# Mutating a nanobody against a Janibacter melonis polyketide cyclase family protein

The starting design is a nanobody (VHH) with this sequence: DVQLQESGGGLVQAGGSLRLSCAASGSNIRFKSRGWWRQAPGKEREFVARIRDTGIIRLADSVKGRFTISIDSAENTLALQMNRLKPEDTAVYYCFAFASRTYWGQGTQVTVSS

Its target is the Janibacter melonis protein annotated as polyketide cyclase / dehydrase and lipid transport, or possibly one domain of it: MRVGRVDVVDDTFVRGAAEDVRAALDARGLPDPGATGWPRGCGVGEVEDRGPKGVRWVSTGRLVGSMEIWLEPVPGGTLVHHYVRGTGRHPWRSPATLARDHTVGWKRLVHEVKDEIEGRAQSAG

Backbone model:
């Protein structure tokens, strides 16, 4: 069993209101595991729903600790922050590999949200 | 193109029940998730309930034990059974459905009088 610290910090800008970003993330099943293949091998414990400010939850399984999505209103849109603070647990994969794979999956998901919201604005414009 | 239409809203006394429905029309899209949000006057939109194509259900803490979300066998009709309604449940209820993008209904008013 490979065990070690996992810390992830990611920021993604979305040209849209935080309320809309939150709803699009929720529609994809967050924080439930496996909604778009993300997060892989993780369960969901206690959830703290912060409404348009985001959501924080306890992660179990491959990444044990806390995960957070924080939606910061900024000029022109929303800065979407993602944080993981915890312990990676995997028979063959290093904590660094788990963090990288988690980040790739997050980037794919948040960019789908970004494209949906920003494409909606372009069609309306 | 997909259109979502809510029905079943109305006026009810506290302690009563309502059943909301959401029908999808326009194309035969298989949705990955469906659910409900609500918005009371002067408040931010609030998550109510979601059901995924896998059967996983999530309910807001404020409605657990009182609301039940379900899908009819046809998979084009989403329902929200609302029991033991309280005045604080008064809001416009919006259904949503997600496949490659998120679709929203126009909303149905639910008013709970004391």
């Amino acid at each position: 069993m490979r065990v070690g610290r996992v810390d992830v910090v990611d920021d993604t800008f979305v040209r849209g209101a935080a309320e809309d970003v939150r709803a699009a993330l929720d529609a994809r099943g967050l924080p439930d595991p496996g909604a778009t293949g993300w997060p892989r091998g993780c369960g969901v414990g206690e959830v703290e729903d912060r409404g348009p400010k985001g959501v924080r939850w306890v992660s179990t399984g491959r990444l044990v600790g806390s995960m957070e999505i924080w939606l910061e209103p900024v000029p022109g849109g929303t800065l979407v922050h993602h944080y993981v603070r915890g312990t990676g647990r995997h028979p063959w994969r290093s904590p660094a590999t788990l963090a990288r794979d988690h980040t790739v999956g997050w980037k794919r998901l948040v960019h789908e949200v970004k494209d949906e919201i920003e494409g909606r604005a372009q069609s309306a414009g | 193109d997909v259109q979502l239409q809510e029905s079943g809203g109305g006026l009810v006394q506290a302690g009563g029940s309502l059943r909301l429905s959401c029908a999808a029309s326009g194309s035969n899209i298989r949705f990955k998730s469906r659910g409900w949000w609500r918005q009371a006057p002067g408040k931010e939109r609030e998550f109510v309930a979601r059901i995924r194509d896998t059967g996983i259900i999530r309910l807001a803490d404020s409605v657990k034990g009182r609301f039940t979300i379900s899908i009819d066998s046809a998979e084009n009709t989403l329902a929200l059974q609302m029991n033991r309604l309280k005045p604080e449940d008064t809001a416009v209820y919006y259904c949503f459905a997600f496949a490659s993008r998120t679709y929203w209904g126009q909303g149905t008013q639910v008013t709970v009088s004391s």

All structures and outcomes here come from computation, not from experiment. Residues are numbered sequentially along each chain, without an antibody numbering scheme.

The binder lies along a target helix and the loop that follows it. In its framework, Trp37 and Trp104 cover the helix around Ala23, and Arg45 pairs with the target's Glu19 and Asp20. CDR2 faces the loop, from Gly29 to Ala35. CDR1 hydrogen-bonds to the backbone of the target's Ala27, while CDR3 rests on Ala27 and Arg28 and reaches Glu116 in another helix. Each step mutates the incumbent, the best design so far.

## CDR2 and the target loop

Step 1 introduces R52Q in CDR2, which is expected to enhance affinity. The binder's Arg52 only leans against the target's Ala35, whereas Gln52 hydrogen-bonds to its backbone, a natural role for a neutral amide beside a loop. The binder's Lys32 and Thr54 also settle against Ala35 and Gly34, respectively. Its Arg58 leaves the target's Pro31, Asp49 and like-charged Arg22 and forms a salt bridge with Asp32. This variant becomes the incumbent.

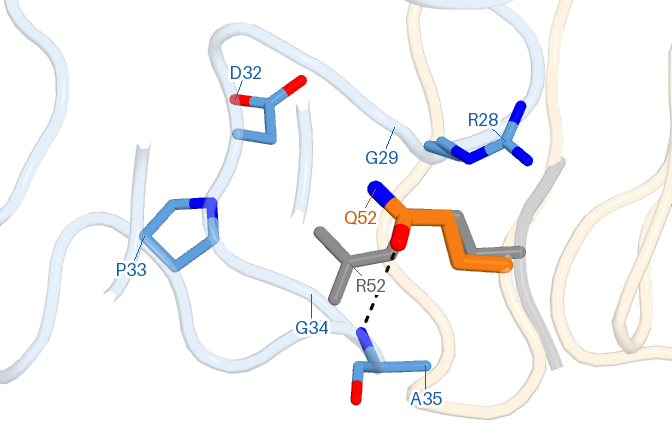
R52Q near the target's Gly34 and Ala35, with the old side chain gray, the new one orange and target residues blue. Throughout, dashed lines are the polar contacts of just the one model drawn; the description keeps to bonds found in a majority of the models.

Step 2 pairs D53S with R58S, both in CDR2, and computed binding goes down sharply. Binder position 53 only grazes the target's Ala35 with either side chain. Ser58, however, cannot replace the salt bridge to the target's Asp32, and the binder's Thr54 slips off Gly34. The lost charge pair is the likelier cause, although the mutations are not separated.

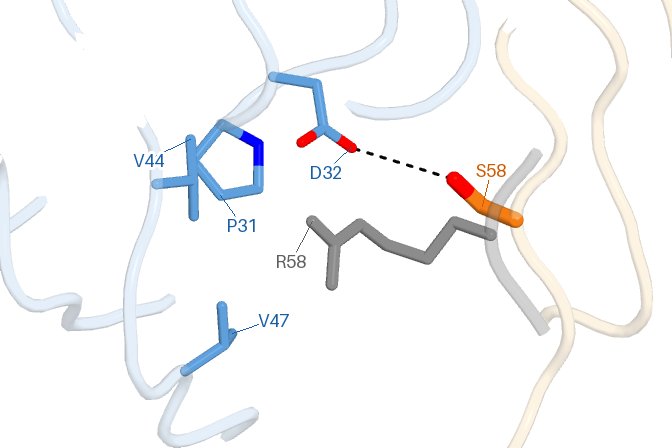
R58S with the target's Pro31, Asp32, Val44 and Val47.

Step 3, with D53F and R58G, greatly underperforms in silico. The variant cannot be placed reliably on the target, so its contacts are unknown. Glycine necessarily gives up the salt bridge to the target's Asp32, but a bulky phenylalanine near Ala35 could also contribute.

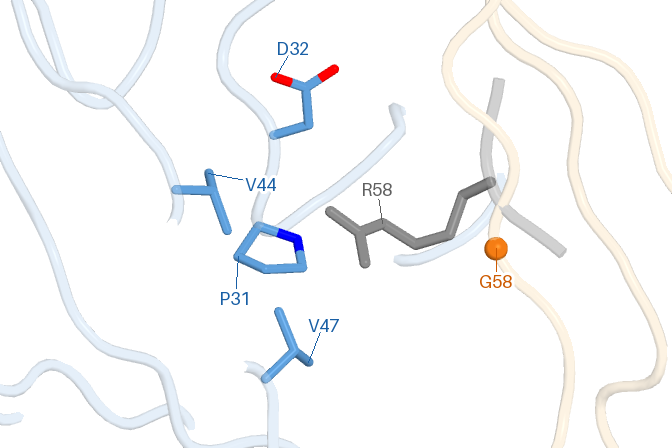
R58G near the target's Pro31 and Asp32.

In step 4, Q52K is expected to reduce affinity greatly. Lys52 merely brushes the target loop and lacks glutamine's hydrogen bond to the Ala35 backbone. The binder's Lys32 and Thr54 lose their packing, and its Arg50 loses a hydrogen bond to Gly29. Since arginine also fares worse than glutamine, this site seems to suit an amide better than a long cation.

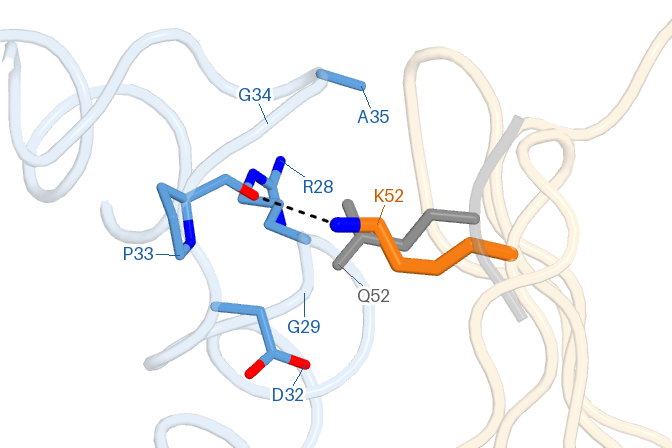
Q52K beside the target's Gly29, Asp32, Pro33 and Ala35.

Step 5 combines K32E in CDR1 with the reversion Q52R, and is expected to give a much weaker binder. Both mutations replace residues that touch the target's Ala35, and no dependable arrangement emerges. The starting design accommodates Arg52 at a more moderate cost, which suggests that Glu32 adds a penalty, perhaps by bringing negative charge toward an acidic surface.

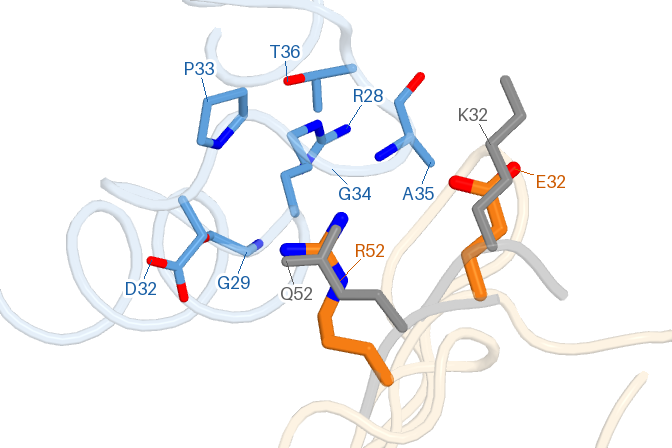
K32E and Q52R with the target's Asp32, Gly34, Ala35 and Thr36.

Step 6, T54S in CDR2, leaves computed binding about the same. Without threonine's methyl group, packing against the target's Gly34 fades to a light touch, so that contact apparently matters little. The incumbent keeps Thr54 and still carries R52Q alone.

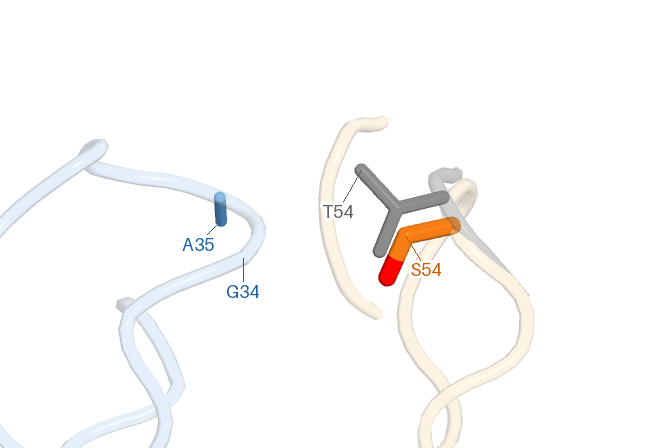
T54S next to the target's Gly34 and Ala35.

## CDR3 and the target helices

Step 7 joins D53S in CDR2 to F98Y in CDR3, and the pair outperforms the incumbent in silico. Tyr98 preserves the ring's packing against the target's Ala27 and Arg28, and its hydroxyl allows a new hydrogen bond to Glu112. The binder's Ser53 remains peripheral, while its Thr54 gains contact with Ala35. The hydrogen bond is a plausible explanation, but neither mutation is tested alone. Both are carried forward.

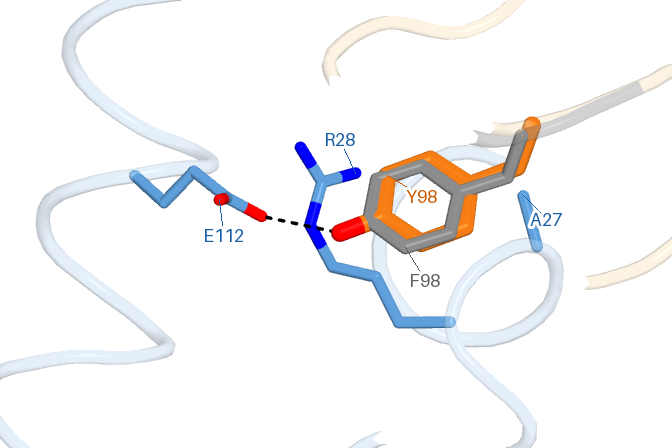
F98Y with the target's Ala27, Arg28 and Glu112.

A99S, in step 8, is expected to make no appreciable difference. Neither alanine nor serine at this CDR3 position keeps any contact with the target, so the added hydroxyl has no partner there. The incumbent is unchanged.

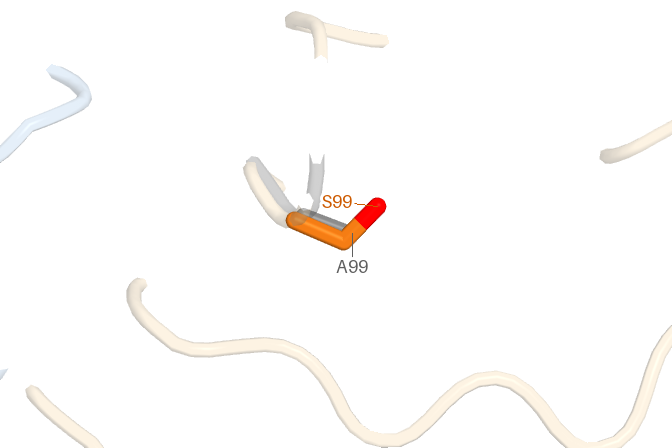
A99S, with no target residue near enough to be drawn.

Step 9 makes Y98K, which is expected to hurt badly. Lysine removes the ring that covers the target's Ala27 and Arg28, and the binder's placement becomes uncertain. It could in principle pair with the target's Glu112, but a flexible cation near Arg28 is probably a poor substitute for a flat aromatic surface.

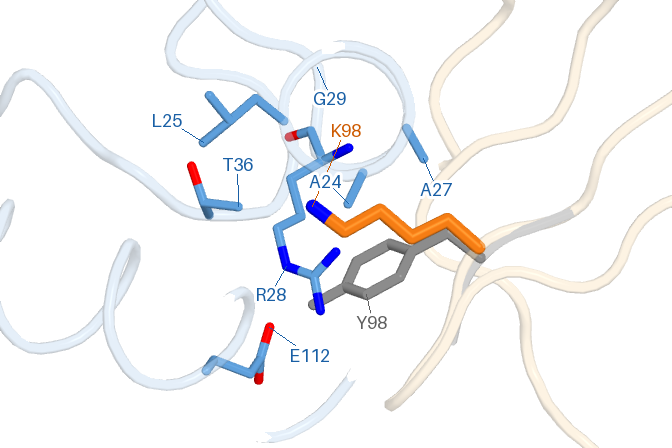
Y98K laid onto the earlier design's pose, near the target's Ala27, Arg28 and Glu112.

## The rim at the target's Gly34 and Ala35

With T54M in step 10, computed binding goes down. Methionine still lies against the target's Gly34 but loses threonine's contact with Ala35. Given that serine is tolerated in step 6, this position may favor a short, hydroxyl-bearing side chain that fits close to the loop.

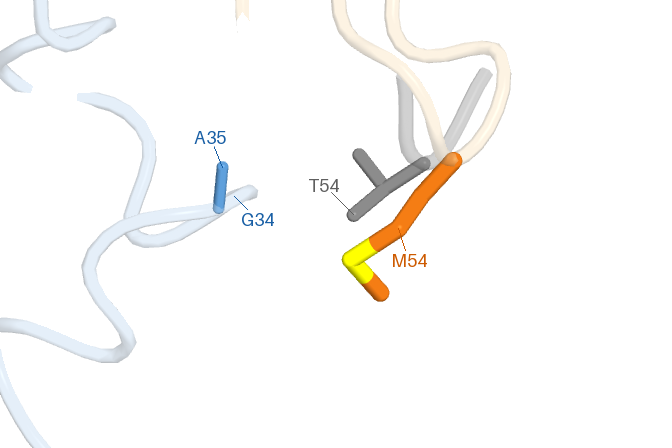
T54M beside the target's Gly34 and Ala35.

Step 11 combines T54K with R101P in CDR3 and is expected to reduce affinity. Lys54 makes no lasting contact with the target loop. Pro101 rests against the target's Glu116 as arginine does, and the binder's Ser100 gains a hydrogen bond to Glu112. The loss at position 54 fits a preference for short residues, though proline's backbone constraint may share the cost. Neither mutation is kept.

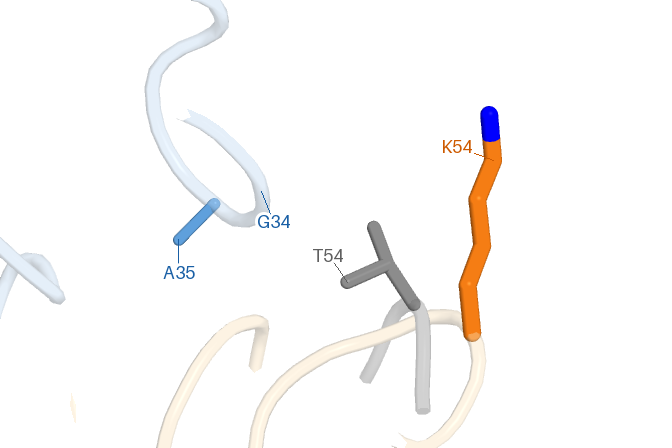
T54K with the target's Gly34 and Ala35.

## Around the target's Asp26 and Ala27

Step 12 introduces F96G in CDR3, and computed binding goes up. Phe96 lies against the target's Ala27, whereas glycine makes no persistent contact. The binder's Trp37 shifts its packing from Ala23 to Ala27 and gains a hydrogen bond to the target's Asp26. Removing the phenyl ring may give the tryptophan room to sit better on the helix, making the benefit indirect. F96G joins the incumbent.

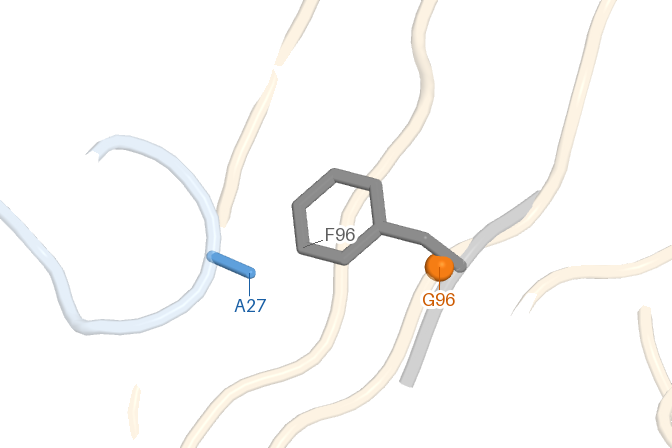
F96G next to the target's Ala27.

Step 13, R50K in CDR2, underperforms in silico. Arg50 hydrogen-bonds to the backbone of the target's Asp26 and Gly29 while pairing with Asp32. Lysine bonds to the backbone of Asp26 and Leu30 and moves the salt bridge to Asp26. The binder's Gln52 picks up Gly29, but its Trp37 loses the Asp26 hydrogen bond. The target's Glu19 also loses the binder's Arg45 and ends up near its like-charged Glu44. Positive charge alone seems insufficient, perhaps because arginine's broad guanidinium group spans partners that a single amine cannot.

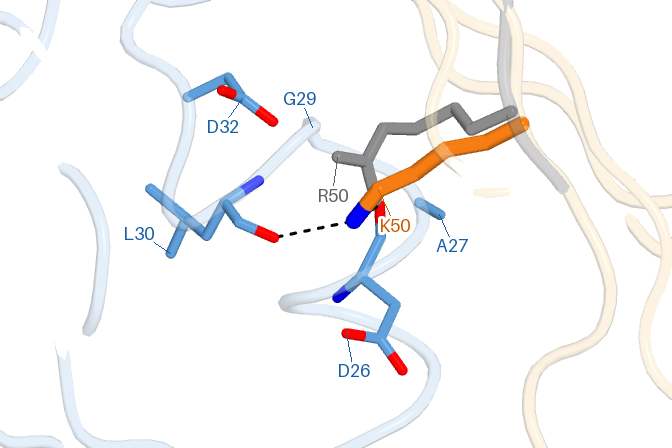
R50K among the target's Asp26, Gly29, Leu30 and Asp32.

## The polar contacts of CDR3 and CDR2

In step 14, T102F in CDR3 is expected to produce a far weaker binder. Thr102 sits against the target's Glu116 and hydrogen-bonds to it through both backbone and side chain. The variant has no trustworthy placement. Phenylalanine offers the carboxylate no hydroxyl, and its bulk may obstruct the backbone's approach.

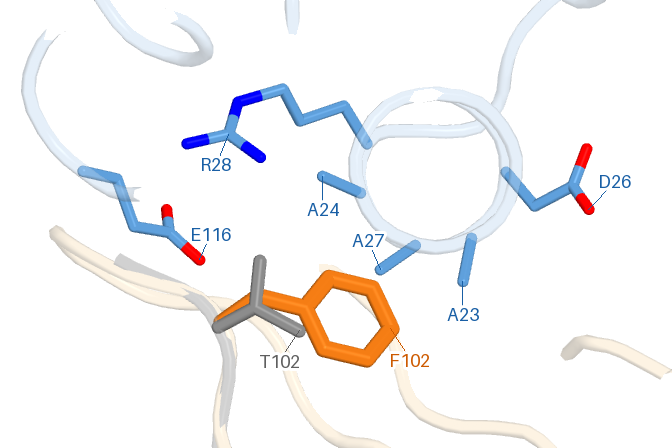
T102F overlaid on the earlier design's pose, with the target's Ala24, Ala27 and Glu116.

Step 15 makes Y98E, and computed binding falls steeply. Glutamate lacks the ring that covers the target's Ala27 and Arg28, and would put negative charge where tyrosine donates a hydrogen bond to Glu112. Lost packing and repulsion are both plausible, but the modelled complex is too uncertain to show either.

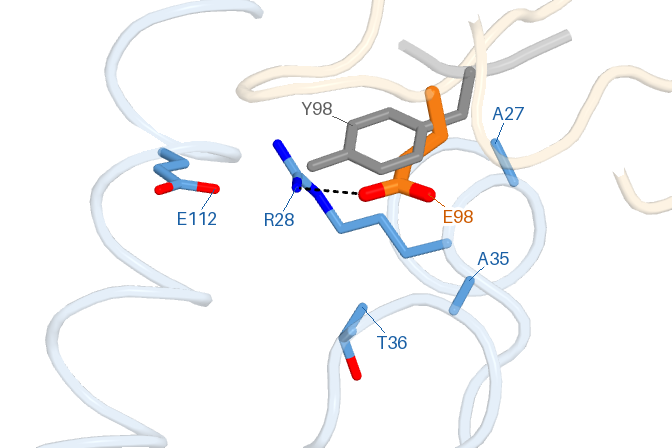
Y98E near the target's Ala27, Arg28 and Glu112.

Q52Y, in step 16, is expected to hurt severely. It removes the amide that bonds to the backbone of the target's Ala35, and no clear binding mode results. A large, rigid ring probably cannot present its polar group in the same place against the loop.

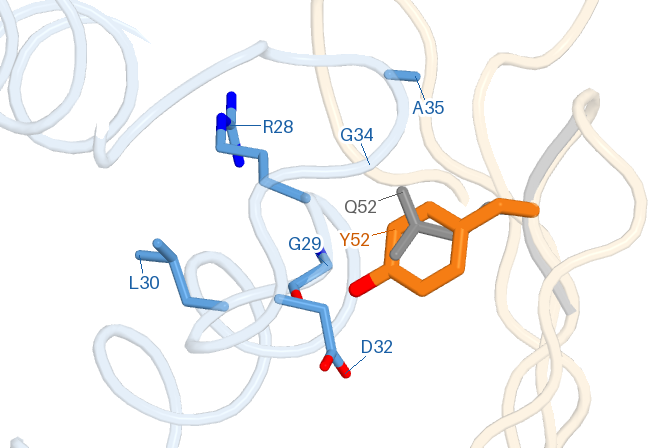
Q52Y laid onto the earlier design's pose, beside the target's Gly29, Asp32 and Ala35.

Step 17 couples Q52S with R58Y and underperforms in silico by a wide margin. The complex cannot be modelled with confidence. Serine may be too short to reach the backbone of the target's Ala35, and tyrosine cannot form arginine's salt bridge with Asp32. Either loss could account for the outcome.

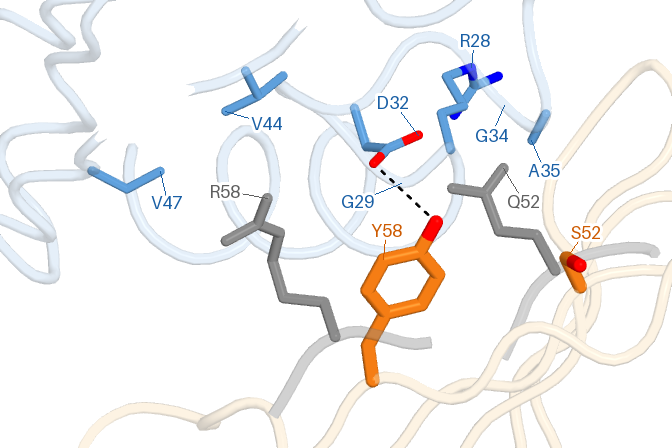
Q52S and R58Y with the target's Asp32, Ala35, Val44 and Val47.

Step 18 introduces Y98S, which is expected to reduce affinity greatly. Serine still touches the target's Ala27 but no longer engages Arg28 or Glu112. Farther away, the binder's Trp37 loses its hydrogen bond to Asp26, and its Arg45 loses packing and a backbone hydrogen bond with Glu19. A hydroxyl apparently helps here only with a ring's reach and packing surface behind it.

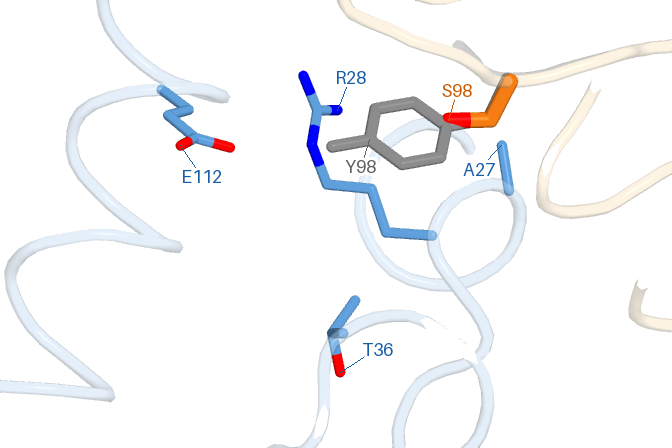
Y98S with the target's Ala27, Arg28, Thr36 and Glu112.

## The interface as a whole

The best design is the incumbent from step 12, carrying R52Q, D53S, F96G and F98Y. Its interface is predicted with confidence, and it is expected to be a much stronger binder than the starting design.

Its sequence is: DVQLQESGGGLVQAGGSLRLSCAASGSNIRFKSRGWWRQAPGKEREFVARIQSTGIIRLADSVKGRFTISIDSAENTLALQMNRLKPEDTAVYYCGAYASRTYWGQGTQVTVSS

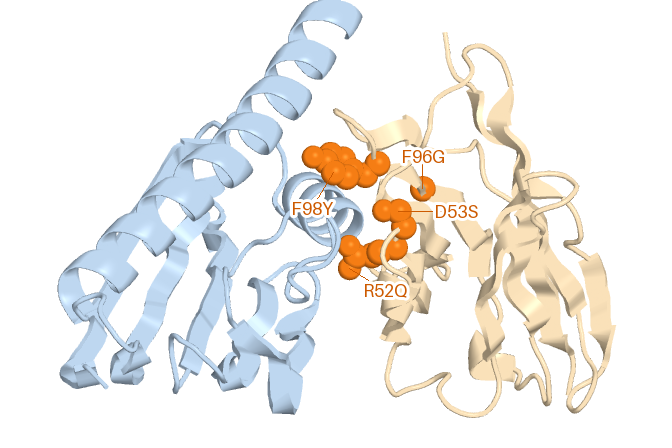
The final complex, with the target pale blue, the binder pale orange and the side chains that differ from the start as orange spheres.

The predictions favor a binder that offers cations and hydrogen-bond donors to this target's acidic side chains and exposed backbone. Along the loop, they favor arginine at binder positions 50 and, less directly tested, 58, both pairing with the target's Asp32. They also favor glutamine at 52 for the Ala35 backbone and a short threonine or serine at 54. On the helices, the preferred binder residues are Tyr98, which covers Ala27 and Arg28 while reaching Glu112, and Thr102, which bonds to Glu116. Glycine at 96 appears to make room for the binder's Trp37. That tryptophan, Arg45 and Trp104 supply framework contacts whose importance is untested, while positions 53 and 99 contribute little contact.

The predictions argue against long cations or a bulky ring at binder position 52, long side chains at 54, lysine at 50 and phenylalanine at 102. They also disfavor replacing the ring at 98 with a charged or small residue, and probably placing an acid at 32.